The target was a bacterial DUF4258 domain-containing protein.

Target sequence: MARERRLPDDPIGFIQNCVRRGRILWTYHVNMRLASRFIPRETILASVDTYELVEAYPDDKHLPSYLLLARHGSEALHVLFAADIEGDNVRVVTSYRPDPREWQPDMKTRGRKP

Starting antibody Fv, numbered sequentially along each chain: VH: EVTLKESGPALVKPTQTLTLTCTFSGFSLSDSKIWGGWIRQPPGKALEWLANIYYKDEKDYNPSLKNRLTISKDTSKNQVVLTMTNMDPVDTATYYCARGIKVVFDVWGQGTMVTVSS VL: DIQMTQSPSSLSASVGDRVTITCLASEDINSYLAWYQQKPGKAPKLLIYAANYLQSGVPSRFSGSGSGTDYTLTISSLQPEDFATYYCQQPKNNVMTFGGGTKVEIK

All structures and changes in binding described here were computed, not measured.

## Trial 1: Light-chain 94

Light-chain N94G was expected to enhance affinity greatly, and the variant became the reference, the running best against which later mutations were compared. In CDR-L3, asparagine had rested against target R23 and hydrogen-bonded to it. Glycine gave that up but kept the backbone hydrogen bond to target R21, while heavy-chain E58 traded its bond to target N17 for a salt bridge with target R21. Glycine's small size and flexibility may have let the loops settle more favorably.

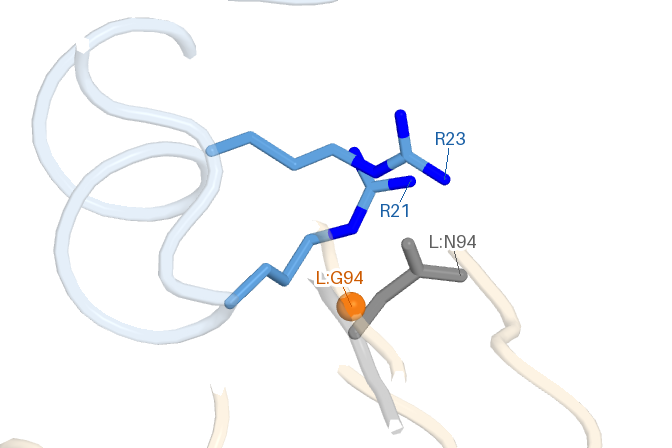
Light-chain N94G beside target R21 and R23, with the old side chain gray, the new one orange and target residues blue. Throughout, dashed lines are the polar contacts of just the one model drawn; some don't hold up in repeat predictions, and the text doesn't count them.

## Trial 2: Heavy-chain 55

Heavy-chain Y55T left predicted affinity about the same and was not kept. In CDR-H2, tyrosine had bonded to target N17 through its backbone, and threonine also hydrogen-bonded to that residue, suggesting that the ring was dispensable.

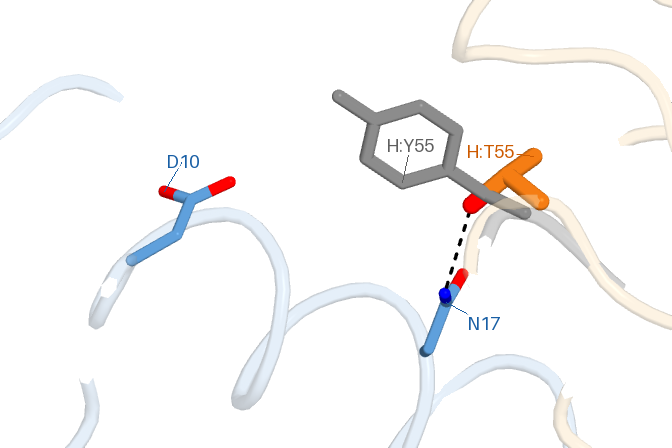
Heavy-chain Y55T with target D10 and N17.

## Trial 3: Heavy-chain 101

Little change in affinity was expected from heavy-chain I101L, so the reference stood. Both isomers only grazed target D49 from CDR-H3, which probably left their difference in shape little to act on.

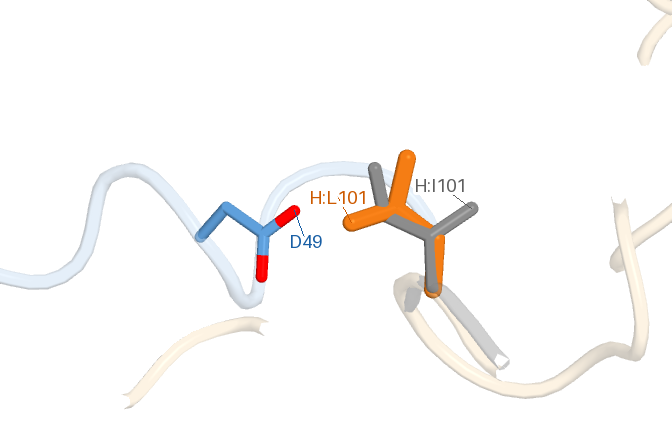
Heavy-chain I101L near target D49.

## Trial 4: Light-chain 28 and 31

Light-chain D28R+S31V was expected to reduce affinity sharply and was dropped. In CDR-L1, aspartate had lain at the edge of target R41, and serine had hydrogen-bonded to target E42. The variant could not be placed reliably. Repulsion between arginines or loss of the serine hydroxyl could have been responsible.

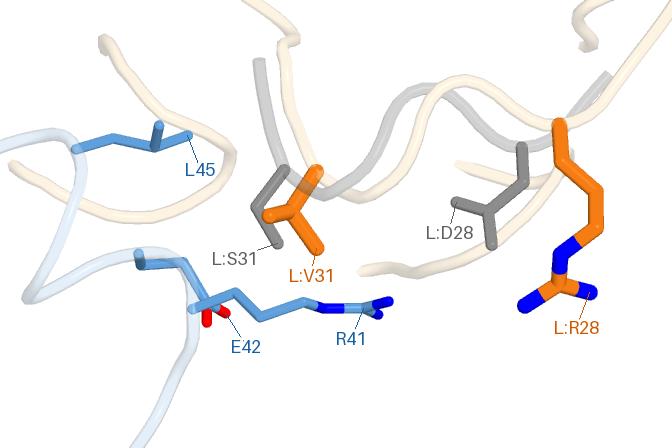
Light-chain D28R+S31V with target R41, E42 and L45.

## Trial 5: Light-chain 30

With light-chain N30Y, affinity was expected to hold steady, and the reference stayed. Tyrosine lay against target W26 and R41, as asparagine had. Light-chain D28 gained a salt bridge to target R41 while light-chain N52 lost touch with target E42, changes that may have offset each other.

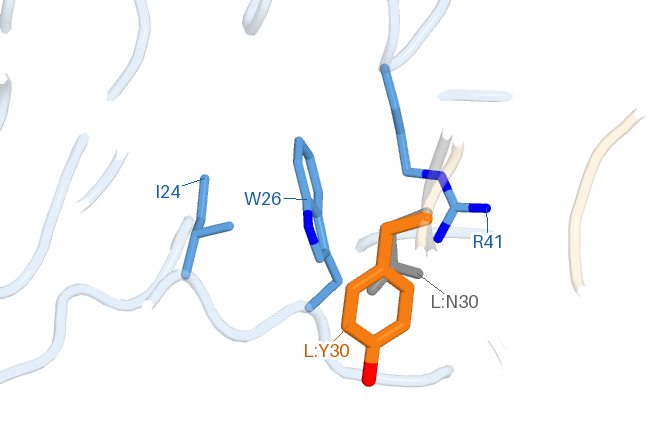
Light-chain N30Y with target I24, W26 and R41.

## Trial 6: Heavy-chain 56, light-chain 32

A large reduction in affinity was expected for heavy-chain K56E + light-chain Y32V, which was set aside. The lysine had formed a salt bridge with target D10. The tyrosine had bonded to the backbone of target V19 and nestled against target G22, I24 and L45. No dependable complex emerged, but glutamate would plausibly repel the aspartate, and valine lacks both tyrosine's reach and its hydroxyl.

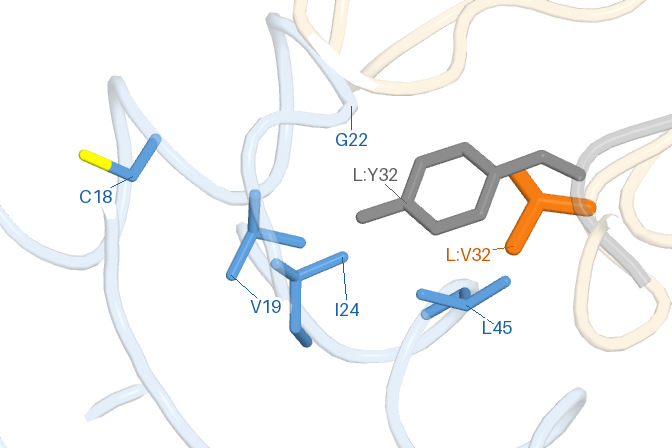
Light-chain Y32V, laid onto the reference's pose, with target C18, V19, G22, I24 and L45.

## Trial 7: Heavy-chain 102, light-chain 53

Heavy-chain K102P + light-chain Y53W was expected to reduce affinity severely and was discarded. The lysine had leaned on target V48, while the tyrosine had covered target E42, T43, A46 and H72 and hydrogen-bonded to the threonine. The variant's binding mode was uncertain. Proline may have distorted CDR-H3, or tryptophan may have crowded CDR-L2.

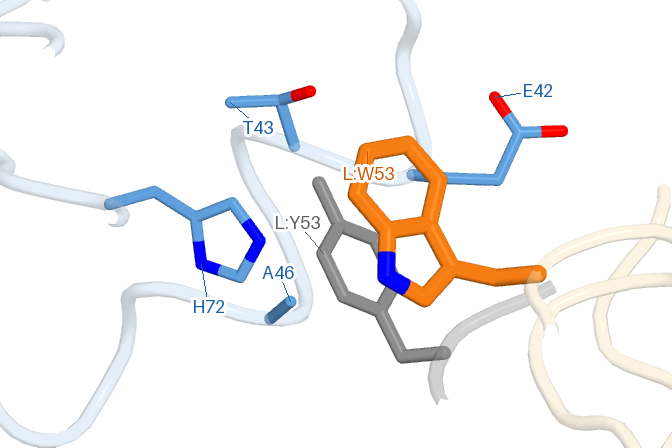
Light-chain Y53W with target E42, T43, A46 and H72.

## Trial 8: Light-chain 53 and 92

Predicted affinity hardly moved with light-chain Y53L+K92D, and neither mutation was retained. Leucine lost tyrosine's bond to target T43 and only brushed the surrounding patch, while light-chain 92 skimmed target G22 with either charge. A new hydrogen bond from light-chain N52 to target E42 may have compensated.

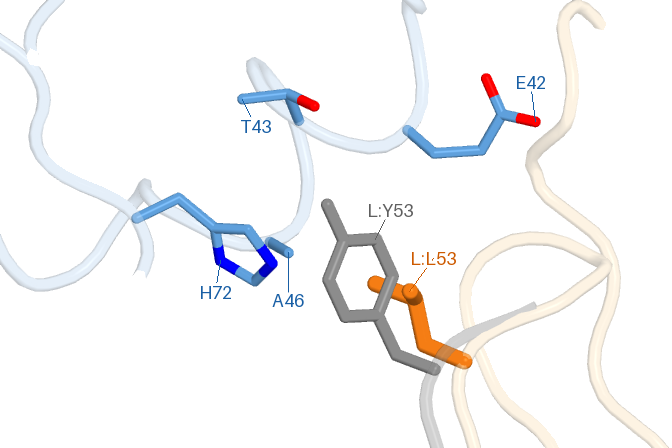
Light-chain Y53L with target E42, T43, A46 and H72.

## Trial 9: Heavy-chain 58, light-chain 53

Heavy-chain E58K + light-chain Y53H was expected to reduce affinity, so the reference remained. Lysine paired with target D88, but put a positive charge beside target R21, glutamate's former salt-bridge partner. Histidine still touched target E42 and H72 but lost T43 and A46. Either mutation could explain the decline.

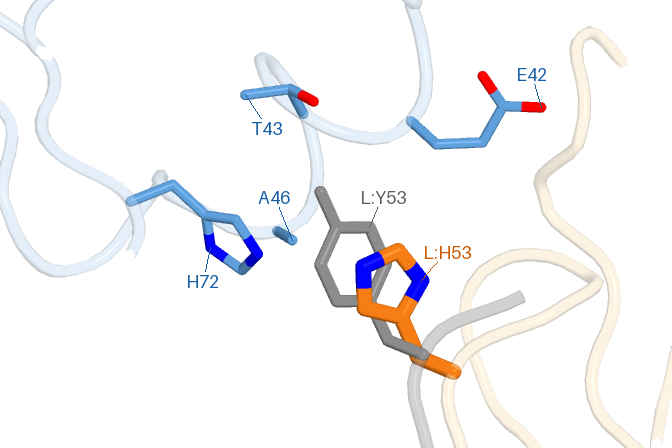
Light-chain Y53H with target E42, T43, A46 and H72.

## Trial 10: Glutamine at light-chain 94

Light-chain G94Q was expected to reduce affinity greatly and was rejected. Glycine had bonded to target R21 backbone to backbone, whereas the glutamine variant gave no trustworthy arrangement. As with the original asparagine, a side chain here seemed to carry a cost.

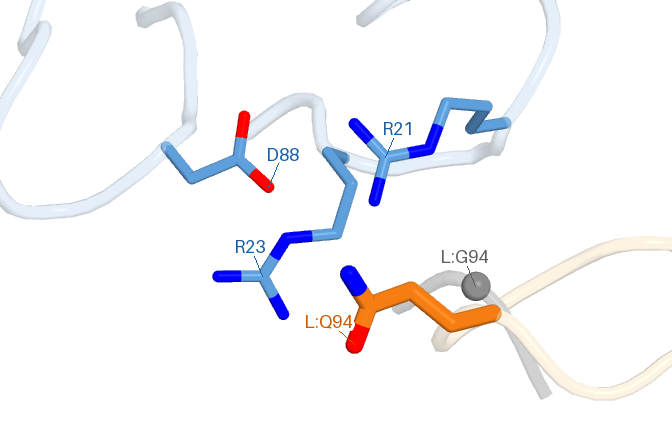
Light-chain G94Q with target R21, R23 and D88.

## Trial 11: Arginine at light-chain 94

For light-chain G94R, the expected reduction in affinity was also steep, and glycine stayed. Whether the backbone bond to target R21 survived was unclear, since the complex could not be modelled confidently. Besides adding bulk, arginine may have been repelled by target R21 and R23.

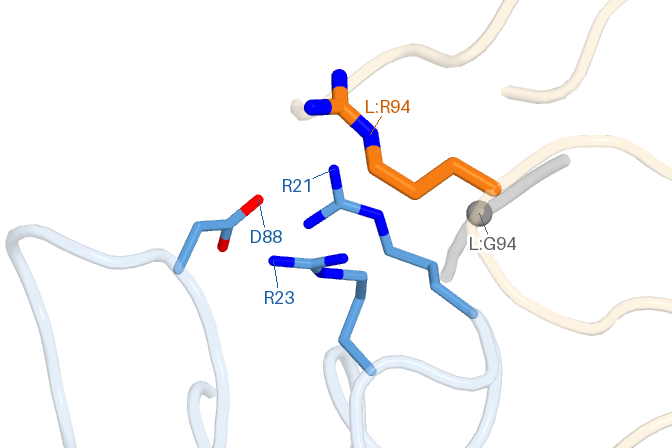
Light-chain G94R with target R21, R23 and D88.

## Trial 12: Heavy-chain 101, light-chain 53

Heavy-chain I101L + light-chain Y53I was expected to enhance affinity, and both mutations entered the reference. Leucine still scarcely reached target D49, and of tyrosine's partners, isoleucine retained only target E42. Because heavy-chain I101L alone had been neutral, the gain probably came from light-chain Y53I or from the combination. The sparser contacts did not explain it.

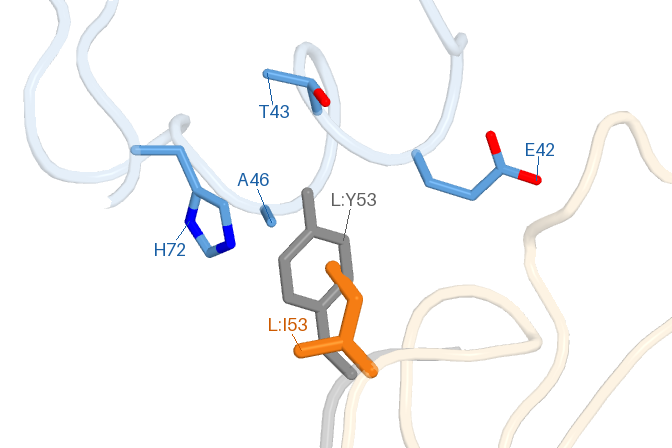
Light-chain Y53I with target E42, T43, A46 and H72.

## Trial 13: Light-chain 30 and 91

Enhanced affinity was expected from light-chain N30F+P91L, which became the new reference. Phenylalanine lay against target W26 and R41, where asparagine in the preceding reference had met only the tryptophan. Leucine pressed against target R21 and G22, which proline had hardly reached. Fuller packing plausibly helped, although neither mutation was tested alone.

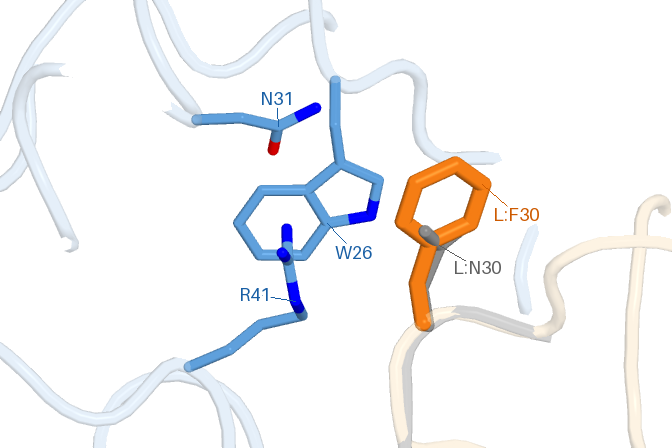
Light-chain N30F with target W26, N31 and R41.

## Trial 14: Light-chain 31 and 94

Light-chain S31I+G94Q was expected to reduce affinity drastically and was not adopted. Isoleucine touched target R41, E42 and L45 but lost serine's hydrogen bond to the glutamate. Glutamine kept glycine's backbone bond and added hydrogen bonds to target R21 and R23, yet heavy-chain E58 lost its salt bridge to target R21. Given trial 10, glutamine may have been enough to cause the drop, despite its added contacts.

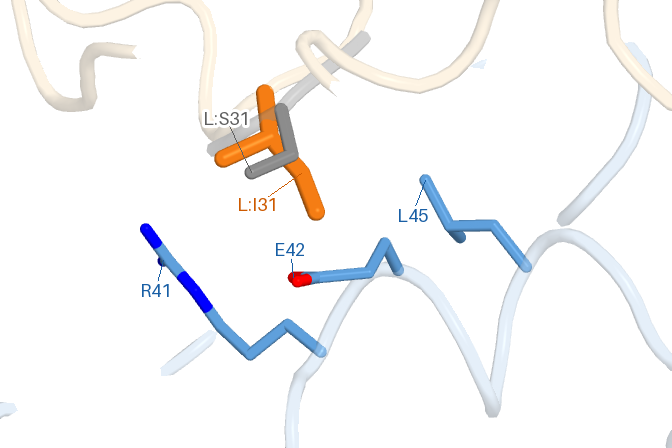
Light-chain S31I with target R41, E42 and L45.

## Trial 15: Heavy-chain 58, light-chain 52

Heavy-chain E58D + light-chain N52R was expected to leave affinity essentially unchanged, and the reference held. Aspartate preserved the salt bridge to target R21 and added a hydrogen bond to target N17. Arginine formed a salt bridge with target E42, which asparagine had simply touched. The cost of stripping water from these groups may have cancelled the benefit.

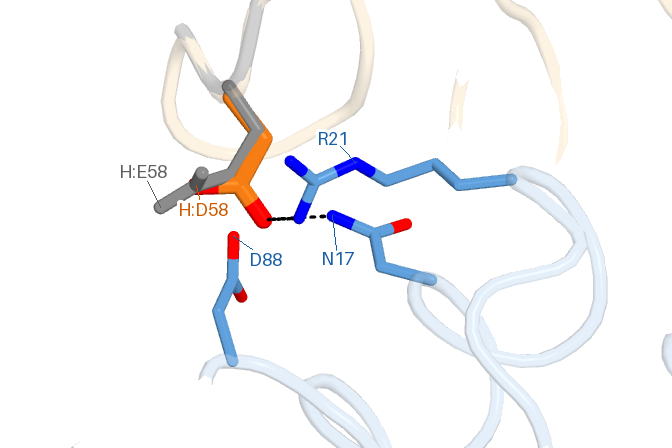
Heavy-chain E58D with target N17, R21 and D88.

## Trial 16: Heavy-chain 33 and 58

No clear shift in affinity was predicted for heavy-chain K33T+E58D, so it was not carried forward. In CDR-H1, threonine rested on target D49 as lysine had, and aspartate again bonded to target N17 and R21. Both positions appeared to tolerate a shorter side chain.

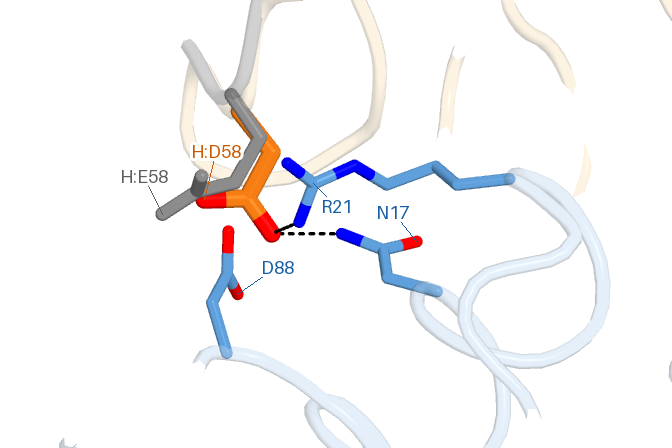
Heavy-chain E58D near target N17, R21 and D88.

## Trial 17: Heavy-chain 33

Heavy-chain K33S was expected to neither enhance nor reduce affinity appreciably, and lysine stayed. Serine maintained the contact with target D49, again suggesting that a positive charge here mattered little. Heavy-chain D60 lost its salt bridge to target R23 without evident cost.

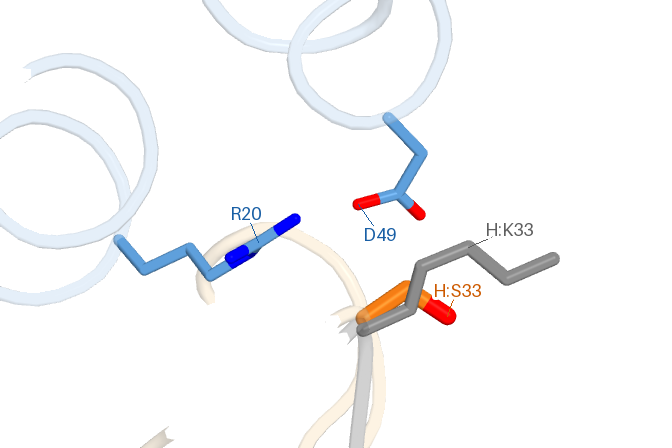
Heavy-chain K33S with target R20 and D49.

## The final design

The best design overall was the reference from trial 13, combining heavy-chain I101L with light-chain N30F+Y53I+P91L+N94G. Together these mutations were expected to enhance affinity greatly over the start, and the interface was modelled with confidence.

Final sequence: VH: EVTLKESGPALVKPTQTLTLTCTFSGFSLSDSKIWGGWIRQPPGKALEWLANIYYKDEKDYNPSLKNRLTISKDTSKNQVVLTMTNMDPVDTATYYCARGLKVVFDVWGQGTMVTVSS VL: DIQMTQSPSSLSASVGDRVTITCLASEDIFSYLAWYQQKPGKAPKLLIYAANILQSGVPSRFSGSGSGTDYTLTISSLQPEDFATYYCQQLKNGVMTFGGGTKVEIK

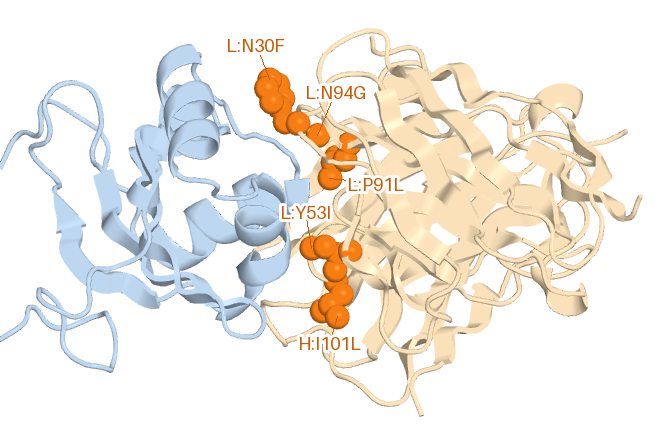
The whole final complex, with the target pale blue, the binder pale orange and side chains that differ from the start as orange spheres.

## What the predictions favored

The clearest preference was for glycine at light-chain 94, bonded through its backbone to target R21. Around that arginine, the favored design placed an aromatic ring at heavy-chain 54, acids at heavy-chain 58 and 60, and leucine at light-chain 91. That leucine arrived together with phenylalanine at light-chain 30, which covered target W26 and R41. Near target E42, the predictions favored a small hydrogen-bond donor at light-chain 31 and isoleucine at light-chain 53. Light-chain Y32 spanned target V19, G22, I24 and L45, while heavy-chain K56 paired with target D10. Heavy-chain 33, 55 and 101 tolerated the substitutions tried.

The main thing to avoid was a larger residue at light-chain 94, even one offering extra hydrogen bonds. The predictions also disfavored variants with charge reversals at light-chain 28 or heavy-chain 56 or 58, hydrophobic replacements for light-chain S31, valine at light-chain 32, tryptophan or histidine at light-chain 53, or proline at heavy-chain 102. Those mutations were tried only in pairs, so their individual costs remained uncertain.